A minibinder against the Agamous-like MADS-box protein AGL9 homolog

The target, from seed plants, had this sequence: MGRGRVELKRIENKINRQVTFAKRRNGLLKKAYELSVLCDAEVALIIFSTRGKLYEFCSSSSMLKTLERYQKCNYGAPEPNTMSAQEALELSSQQEYLKLKAKYEALQRTQRNLMGEDLGPLSTKELESLERQLDASLKQIRSTRTQSMLNQLTELQRKV

The starting binder was 64 residues long: DDDDDDEIEELVDEMMSFFEDDEDGEVKAILLIVFRESDGGEKFPVYLFYYSNGNVKFFTKELN

Backbone model:
Amino acid sequence: MGRGRVELKRIENKINRQVTFAKRRNGLLKKAYELSVLCDAEVALIIFSTRGKLYEFCSSSSMLKTLERYQKCNYGAPEPNTMSAQEALELSSQQEYLKLKAKYEALQRTQRNLMGEDLGPLSTKELESLERQLDASLKQIRSTRTQSMLNQLTELQRKV
Amino acid sequence: DDDDDDEIEELVDEMMSFFEDDEDGEVKAILLIVFRESDGGEKFPVYLFYYSNGNVKFFTKELN
Repeated sequence: MGRGRVELKRIENKINRQVTFAKRRNGLLKKAYELSVLCDAEVALIIFSTRGKLYEFCSSSSMLKTLERYQKCNYGAPEPNTMSAQEALELSSQQEYLKLKAKYEALQRTQRNLMGEDLGPLSTKELESLERQLDASLKQIRSTRTQSMLNQLTELQRKV
Repeated sequence: DDDDDDEIEELVDEMMSFFEDDEDGEVKAILLIVFRESDGGEKFPVYLFYYSNGNVKFFTKELN
């Protein structure tokens, strides 16, 4: 009986479902964090977007170590001579995950290089490419800041 | 222990709701891995695979 009021609010919220993908995604990542703290659990949550983006939370210091432990649990107790549709699907998902993770790690390395980190392995030509990227970005930042100052001046002139 | 199972179930329910309410089909897959009591020698991992193409539902490993 008392749950009927709560049920009606849930239905209404679904009818008014204008919650964006981003809000639902961030909520899910937050719940994974809360689970890891409340239950002292090792949690990894990975969301694959159809647009090629990957969103992750890992309570441990290394997502790869958590994934390796997961793989050992799945492959450490295999039935000999059998591969179910479930096992084949798990292999396919692991291959796709590894491709996406490699892409993510490559992007992370690029970001670190742009911040001036881990430059030692880079060739002279790669360093020159980074310099050009940073110069272009700096020009855009300066232009944006200049436009912001012009907007403020225009607003002050309008008041008088 | 039972409180921990409730919290895991709530996260799983939210994952299901997130997938079901994905009107634009923006979610390709969700992987959730939870290890409980890793220091106690307990072998009770809970993991879920959920793919937007409908191939896999939740997948859990239970102790027998």

The site had two main parts. The binder's helix lay along a target helix bearing Phe21, Arg24, Leu28 and Leu35, and its first strand paired with the target strand running from Glu42 to Phe48. The binder loop between them passed the target's Phe21 and Thr50, while the rest of its sheet reached toward helices around target Tyr70 and Leu89. All structures and binding effects described here were predicted by computation, and none was measured in a laboratory.

The first variant put tyrosine in place of the binder's strand residue Phe35 and leucine in place of Phe49, and computed binding held steady. Tyr35 kept the backbone pairing with target Glu42, trading packing on Thr66 and Tyr70 for a hydrogen bond to the Tyr70 backbone. Leu49 only grazed the target. The starting design remained the baseline.

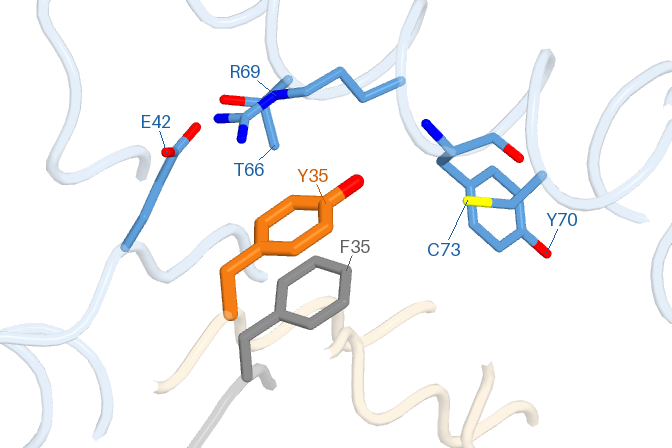
Tyrosine in place of Phe35 near target Glu42, Arg69 and Tyr70, with the old side chain gray, the new one orange and target residues blue. The close-ups each come from a single predicted structure, whose polar contacts are dashed; the discussion ignores those that don't recur across predictions.

Valine in place of Phe59 and glutamate in place of Lys61, both in the binder's third strand, were predicted to be harmless. Phe59 had rested on target Gln86 and Glu90, and Lys61 had brushed Cys73. Neither replacement held a contact, suggesting that this edge contributed little. The baseline stood.

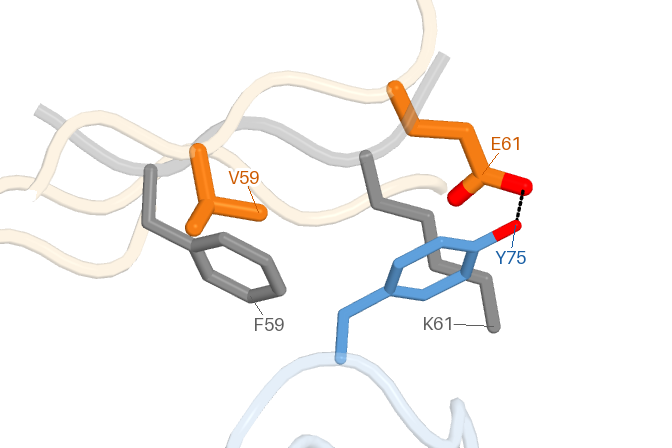
Valine in place of Phe59 and glutamate in place of Lys61, with target Tyr75 and the old binder overlaid on the new pose.

With tyrosine in place of Phe59 and methionine in place of Lys61, the predicted effect was again neutral, and neither was kept. Tyr59 retained target Glu90 but not Gln86, and Met61 was as marginal against Cys73 as the lysine had been.

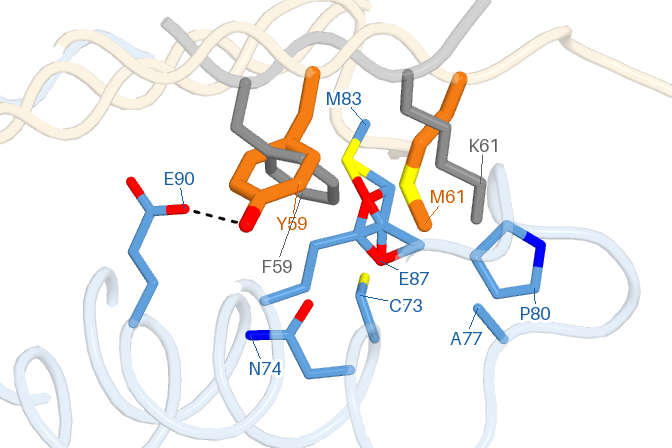
Tyrosine in place of Phe59 and methionine in place of Lys61, near target Cys73, Glu87 and Glu90.

Isoleucine in place of the loop's Val27, with serine in place of Ala29 in the first strand, was predicted to bind more tightly and became the baseline. Ile27 still lay against target Phe21, and Ser29 kept the backbone pairing with Phe48, though not the packing. Salt bridges appeared from binder Glu26 to target Arg51 and from binder Lys43 to target Glu42. The larger isoleucine may have covered Phe21 better, but neither change was tested alone.

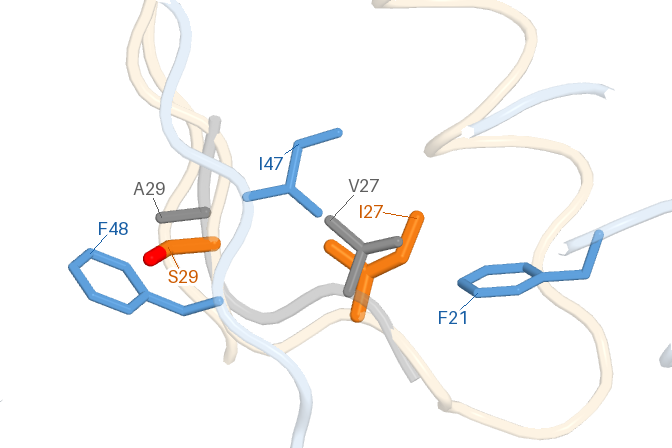
Isoleucine in place of Val27 and serine in place of Ala29, beside target Phe21, Ile47 and Phe48.

Computed binding went down with methionine in place of the helix residue Phe18 and phenylalanine in place of Tyr47 in the second strand. Phe18 had sat among target Phe21, Arg24, Arg25 and Leu28, and methionine no longer reached Leu28. Position 47 lost its contact with target Tyr70, and binder Ser17 its hydrogen bond to Arg24. Either change could have been responsible, and both were dropped.

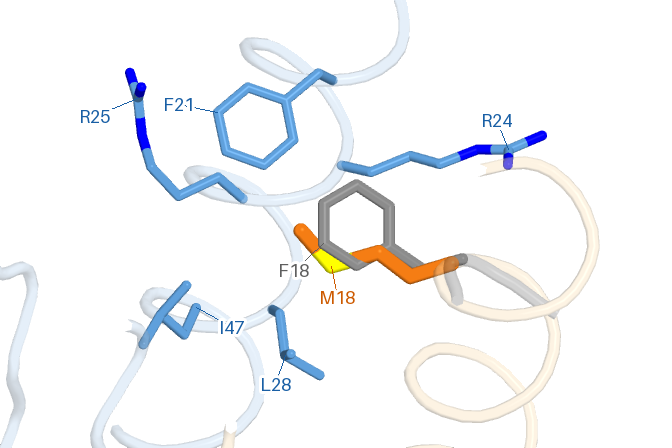
Methionine in place of Phe18, among target Phe21, Arg24, Arg25 and Leu28.

Tyrosine in place of Phe18, together with valine in place of Lys43 in the second strand, was also expected to hurt and was discarded. The binder shifted, and Tyr18 held only target Leu28, perhaps because its hydroxyl suited the greasy recess poorly. Val43 escaped the lysine's like-charge encounter with target Arg69 but gave up the salt bridge to target Glu42.

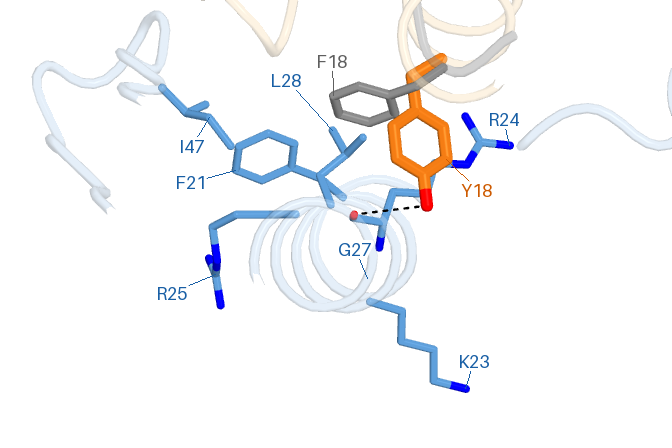
Tyrosine in place of Phe18, with target Phe21, Arg24, Arg25 and Leu28.

For alanine in place of Glu26 and serine in place of Ile27, the predicted effect was strongly negative. Both loop residues had covered target Phe21, and Glu26 had also bonded to Thr50 and Arg51. The variant could not be placed reliably on the target, so its contacts were unknown, but two small side chains plausibly left Phe21 bare. The baseline was retained.

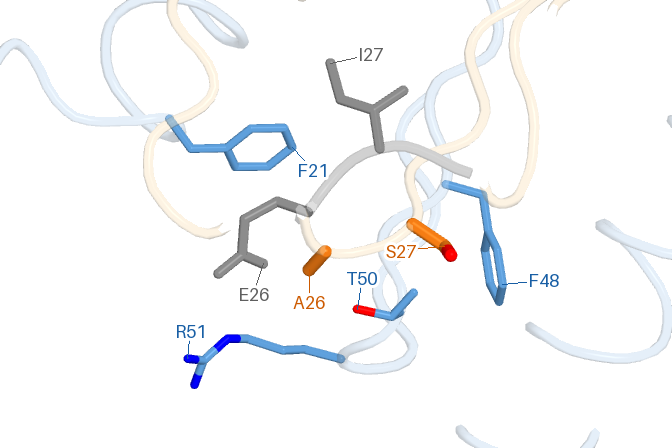
Alanine in place of Glu26 and serine in place of Ile27, with target Phe21, Thr50 and Arg51.

Leucine in place of Ile33 in the first strand and leucine in place of Tyr51 in the second were predicted to be helpful, and both were carried forward. Leu33 kept the backbone pairing with target Ala44 and the contact with Tyr70, and now also packed against Ala44. Leu51 gave up the tyrosine's hold on target Leu89 and Ser93. A better fit at 33 was one possible reason, though the pair was not separated.

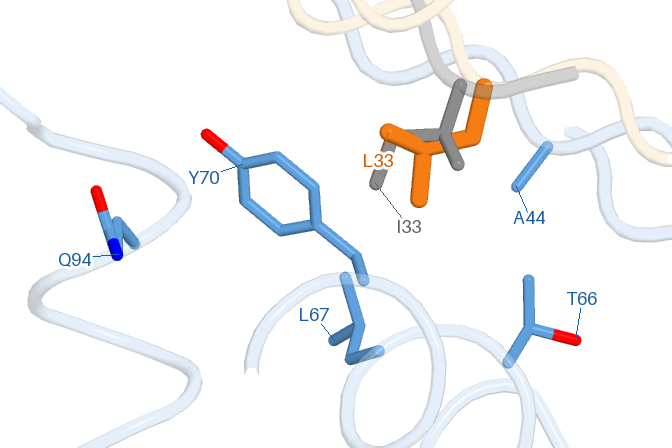
Leucine in place of Ile33, near target Ala44, Thr66 and Tyr70.

A variant with tyrosine in place of Leu33 and alanine in place of the loop residue Asn53 was predicted to bind more weakly and was set aside. Tyr33 kept the leucine's contacts, reached target Leu67 and hydrogen-bonded to Gln94, while position 53 stayed clear of the target. Binder Lys43 lost its packing on Arg69, but the contacts offered no convincing explanation.

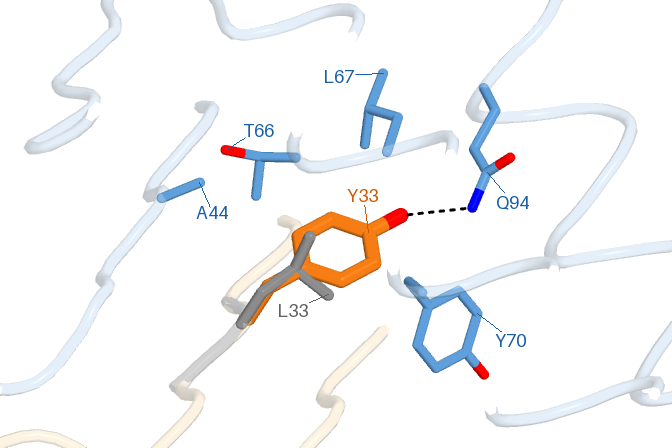
Tyrosine in place of Leu33, among target Ala44, Leu67, Tyr70 and Gln94.

With isoleucine in place of Phe35 and methionine in place of Pro45 in the second strand, computed binding went up, giving a new baseline. Ile35 kept its backbone pairing with target Glu42 and packed there instead of on Thr66, Arg69 and Tyr70. Met45 lost the proline's contact with Cys73. Elsewhere, the binder's own Glu42 formed a salt bridge with target Arg69, and Met15 met target Leu45. Isoleucine favors strands and proline disrupts them, so a more regular binder sheet may have mattered.

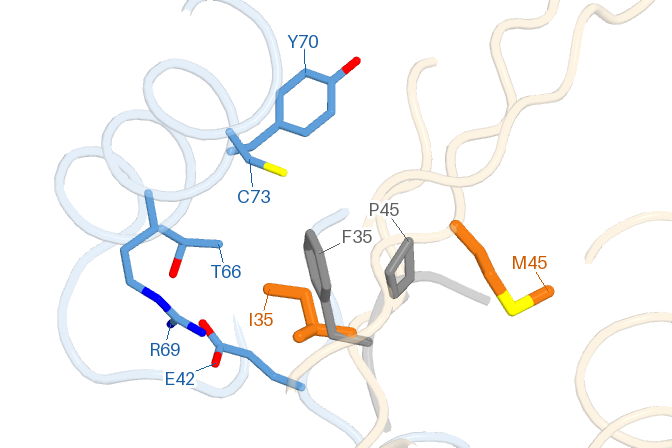
Isoleucine in place of Phe35 and methionine in place of Pro45, near target Glu42, Arg69, Tyr70 and Cys73.

Glutamate in place of both Lys28 and Phe59 made no appreciable difference to predicted binding and was not adopted. Position 28, opening the first strand, stayed paired with target Phe48 and swapped a salt bridge with Glu96 for one with Lys103, so either charge could find a partner. Glu59 exchanged packing on target Gln86 and Glu87 for a hydrogen bond to Ser93.

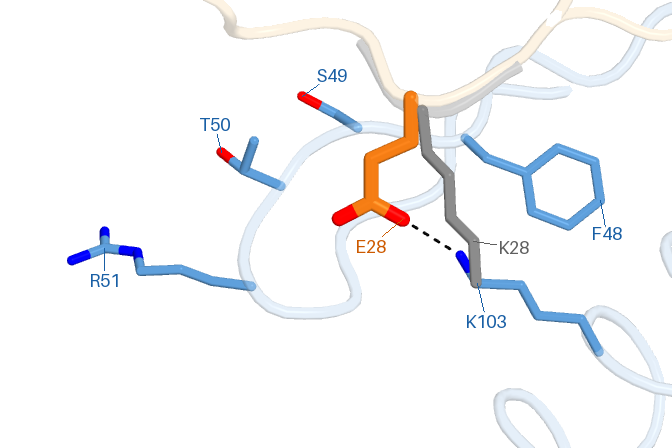
Glutamate in place of Lys28, with target Phe48, Thr50 and Lys103 and the old binder overlaid on the new pose.

In the helix, phenylalanine in place of Leu11 and histidine in place of Glu14 left computed binding level, and the baseline stayed. Phe11 spread from target Ala32 onto Leu28, Lys31 and Leu35. His14 moved against Lys31, and target Arg24 lost its bonds to binder positions 14, 17 and 21. Added packing may have offset the lost polar contacts.

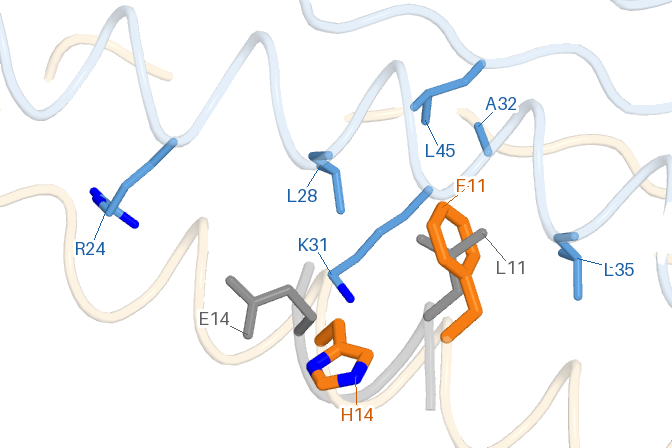
Phenylalanine in place of Leu11 and histidine in place of Glu14, along target Arg24, Leu28, Lys31, Ala32 and Leu35.

Methionine in place of Phe18, now with leucine in place of Glu26, was predicted to be harmful and was dropped. Met18 touched the same target residues as the ring had, and Leu26 kept Phe21 and Thr50 but could not form the salt bridge to Arg51. The binder also shifted. Methionine's flexibility or the lost charge might have been the cause.

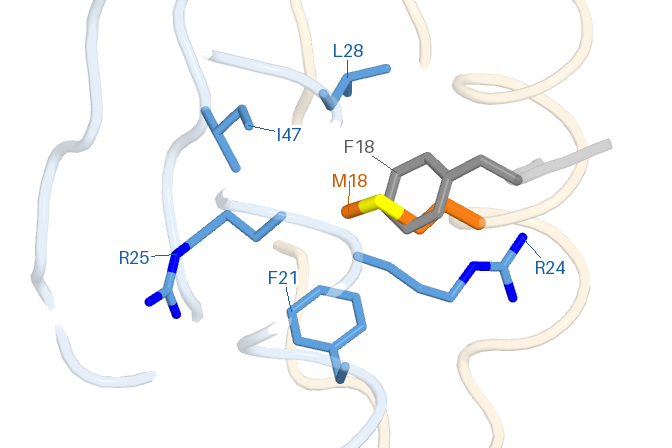
Methionine in place of Phe18, facing target Phe21, Arg24, Arg25 and Leu28.

The predicted effect of leucine in place of Phe18 and alanine in place of Phe59 was neutral, so the baseline held. Leu18 reproduced the ring's contacts with target Phe21, Arg24, Arg25 and Leu28, suggesting that a branched hydrophobic side chain could do the job. Ala59 kept only Gln86.

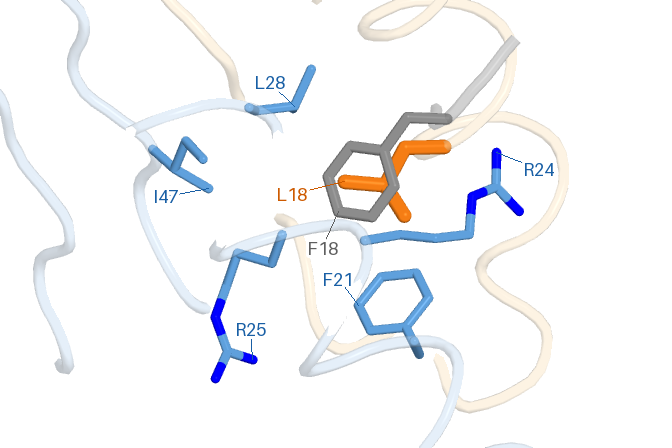
Leucine in place of Phe18, among target Phe21, Arg24, Arg25 and Leu28.

Leucine in place of the helix residue Met15, with asparagine in place of Glu26, was expected neither to help nor to hurt and was not kept. Leu15 packed on target Leu28 and Leu45 as methionine had. Asn26 preserved the Phe21 and Thr50 contacts and added a backbone hydrogen bond to Ser49. The salt bridge to Arg51 was gone and so appeared dispensable.

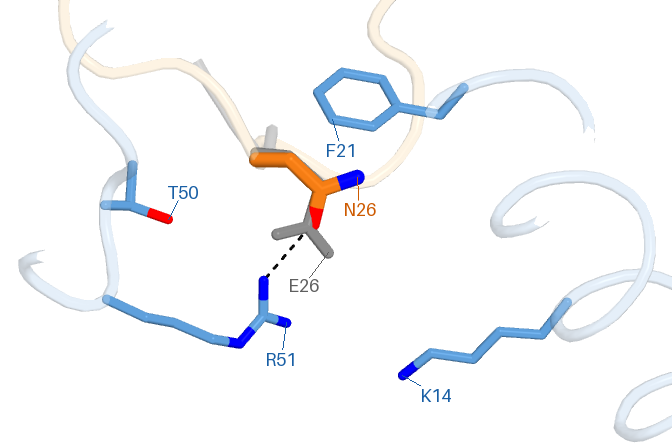
Asparagine in place of Glu26, beside target Phe21, Thr50 and Arg51.

When leucine in place of Phe18 was paired with glutamine in place of Ile27, computed binding fell sharply and the variant was discarded. Gln27 left target Phe21 for Thr50, binder Gly25 lost its hydrogen bond to Thr50, and Leu18 traded target Leu28 for Ile47. Since Leu18 had been tolerated earlier, the polar residue at 27 was the likelier cause.

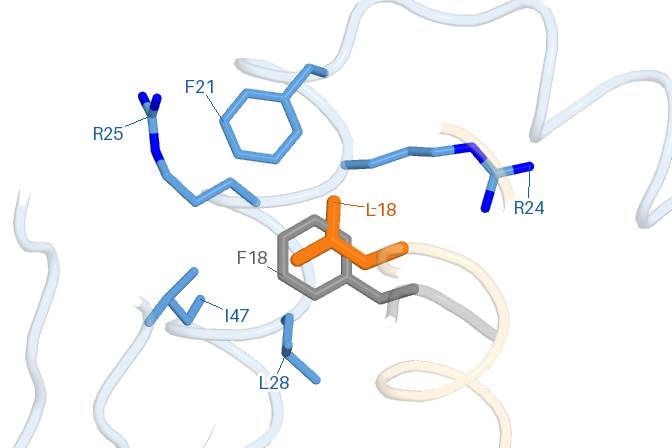
Leucine in place of Phe18, with target Phe21, Leu28 and Ile47 and the old binder overlaid on the new pose.

Phenylalanine in place of the helix residue Ile8 and arginine in place of the binder's Glu42 were predicted to be harmless, leaving the baseline unchanged. Phe8 rested on target Leu35 as isoleucine had. Arg42 lost the salt bridge with target Arg69, which argued against that bridge being essential.

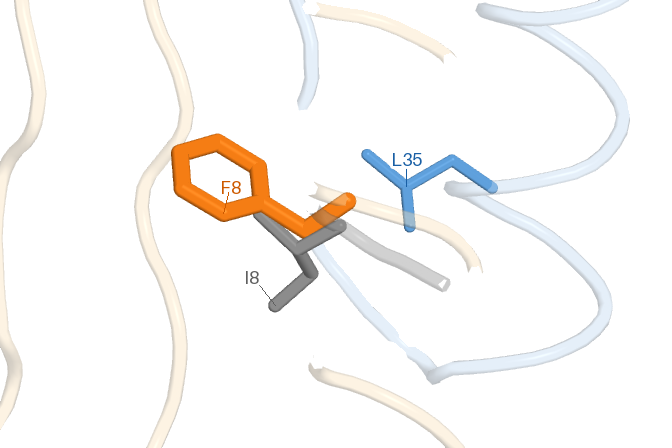
Phenylalanine in place of Ile8 at target Leu35, with the old binder overlaid on the new pose.

The best design therefore carried Ile27, Ser29, Leu33, Ile35, Met45 and Leu51. It was predicted to bind far more tightly than the start, with a confidently modelled interface. Its sequence was: DDDDDDEIEELVDEMMSFFEDDEDGEIKSILLLVIRESDGGEKFMVYLFYLSNGNVKFFTKELN

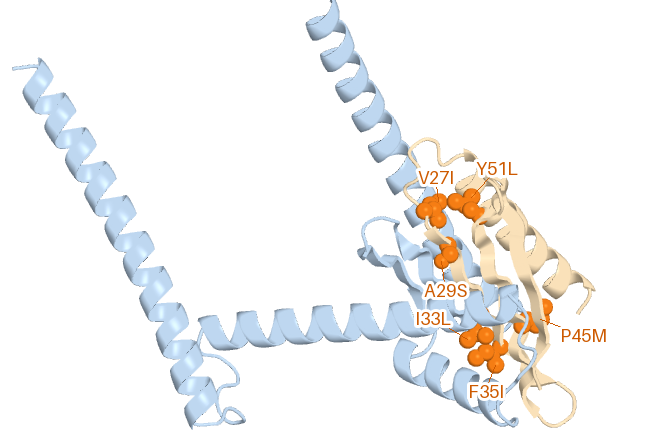
The final complex, with the target pale blue, the binder pale orange and side chains that differ from the start as orange spheres.

Overall, the predictions favored a binder that paired its strand, at positions 28 to 35, with the target's Glu42 to Phe48 and covered target Phe21 with hydrophobic side chains. That meant isoleucine at binder position 27 and phenylalanine, or possibly leucine, at 18. Position 26 accepted glutamate or asparagine, with its backbone bonded to target Thr50. Hydrophobic residues at 8, 11 and 15 lined the target helix, while leucine at 33, isoleucine at 35 and methionine rather than proline at 45 suited the sheet. Position 59 was permissive, and individual salt bridges seemed replaceable.

The predictions most strongly disfavored variants with serine or glutamine at 27, followed by those with methionine or tyrosine at 18 or tyrosine at 33. Because every change came with a partner, these preferences remained inferences.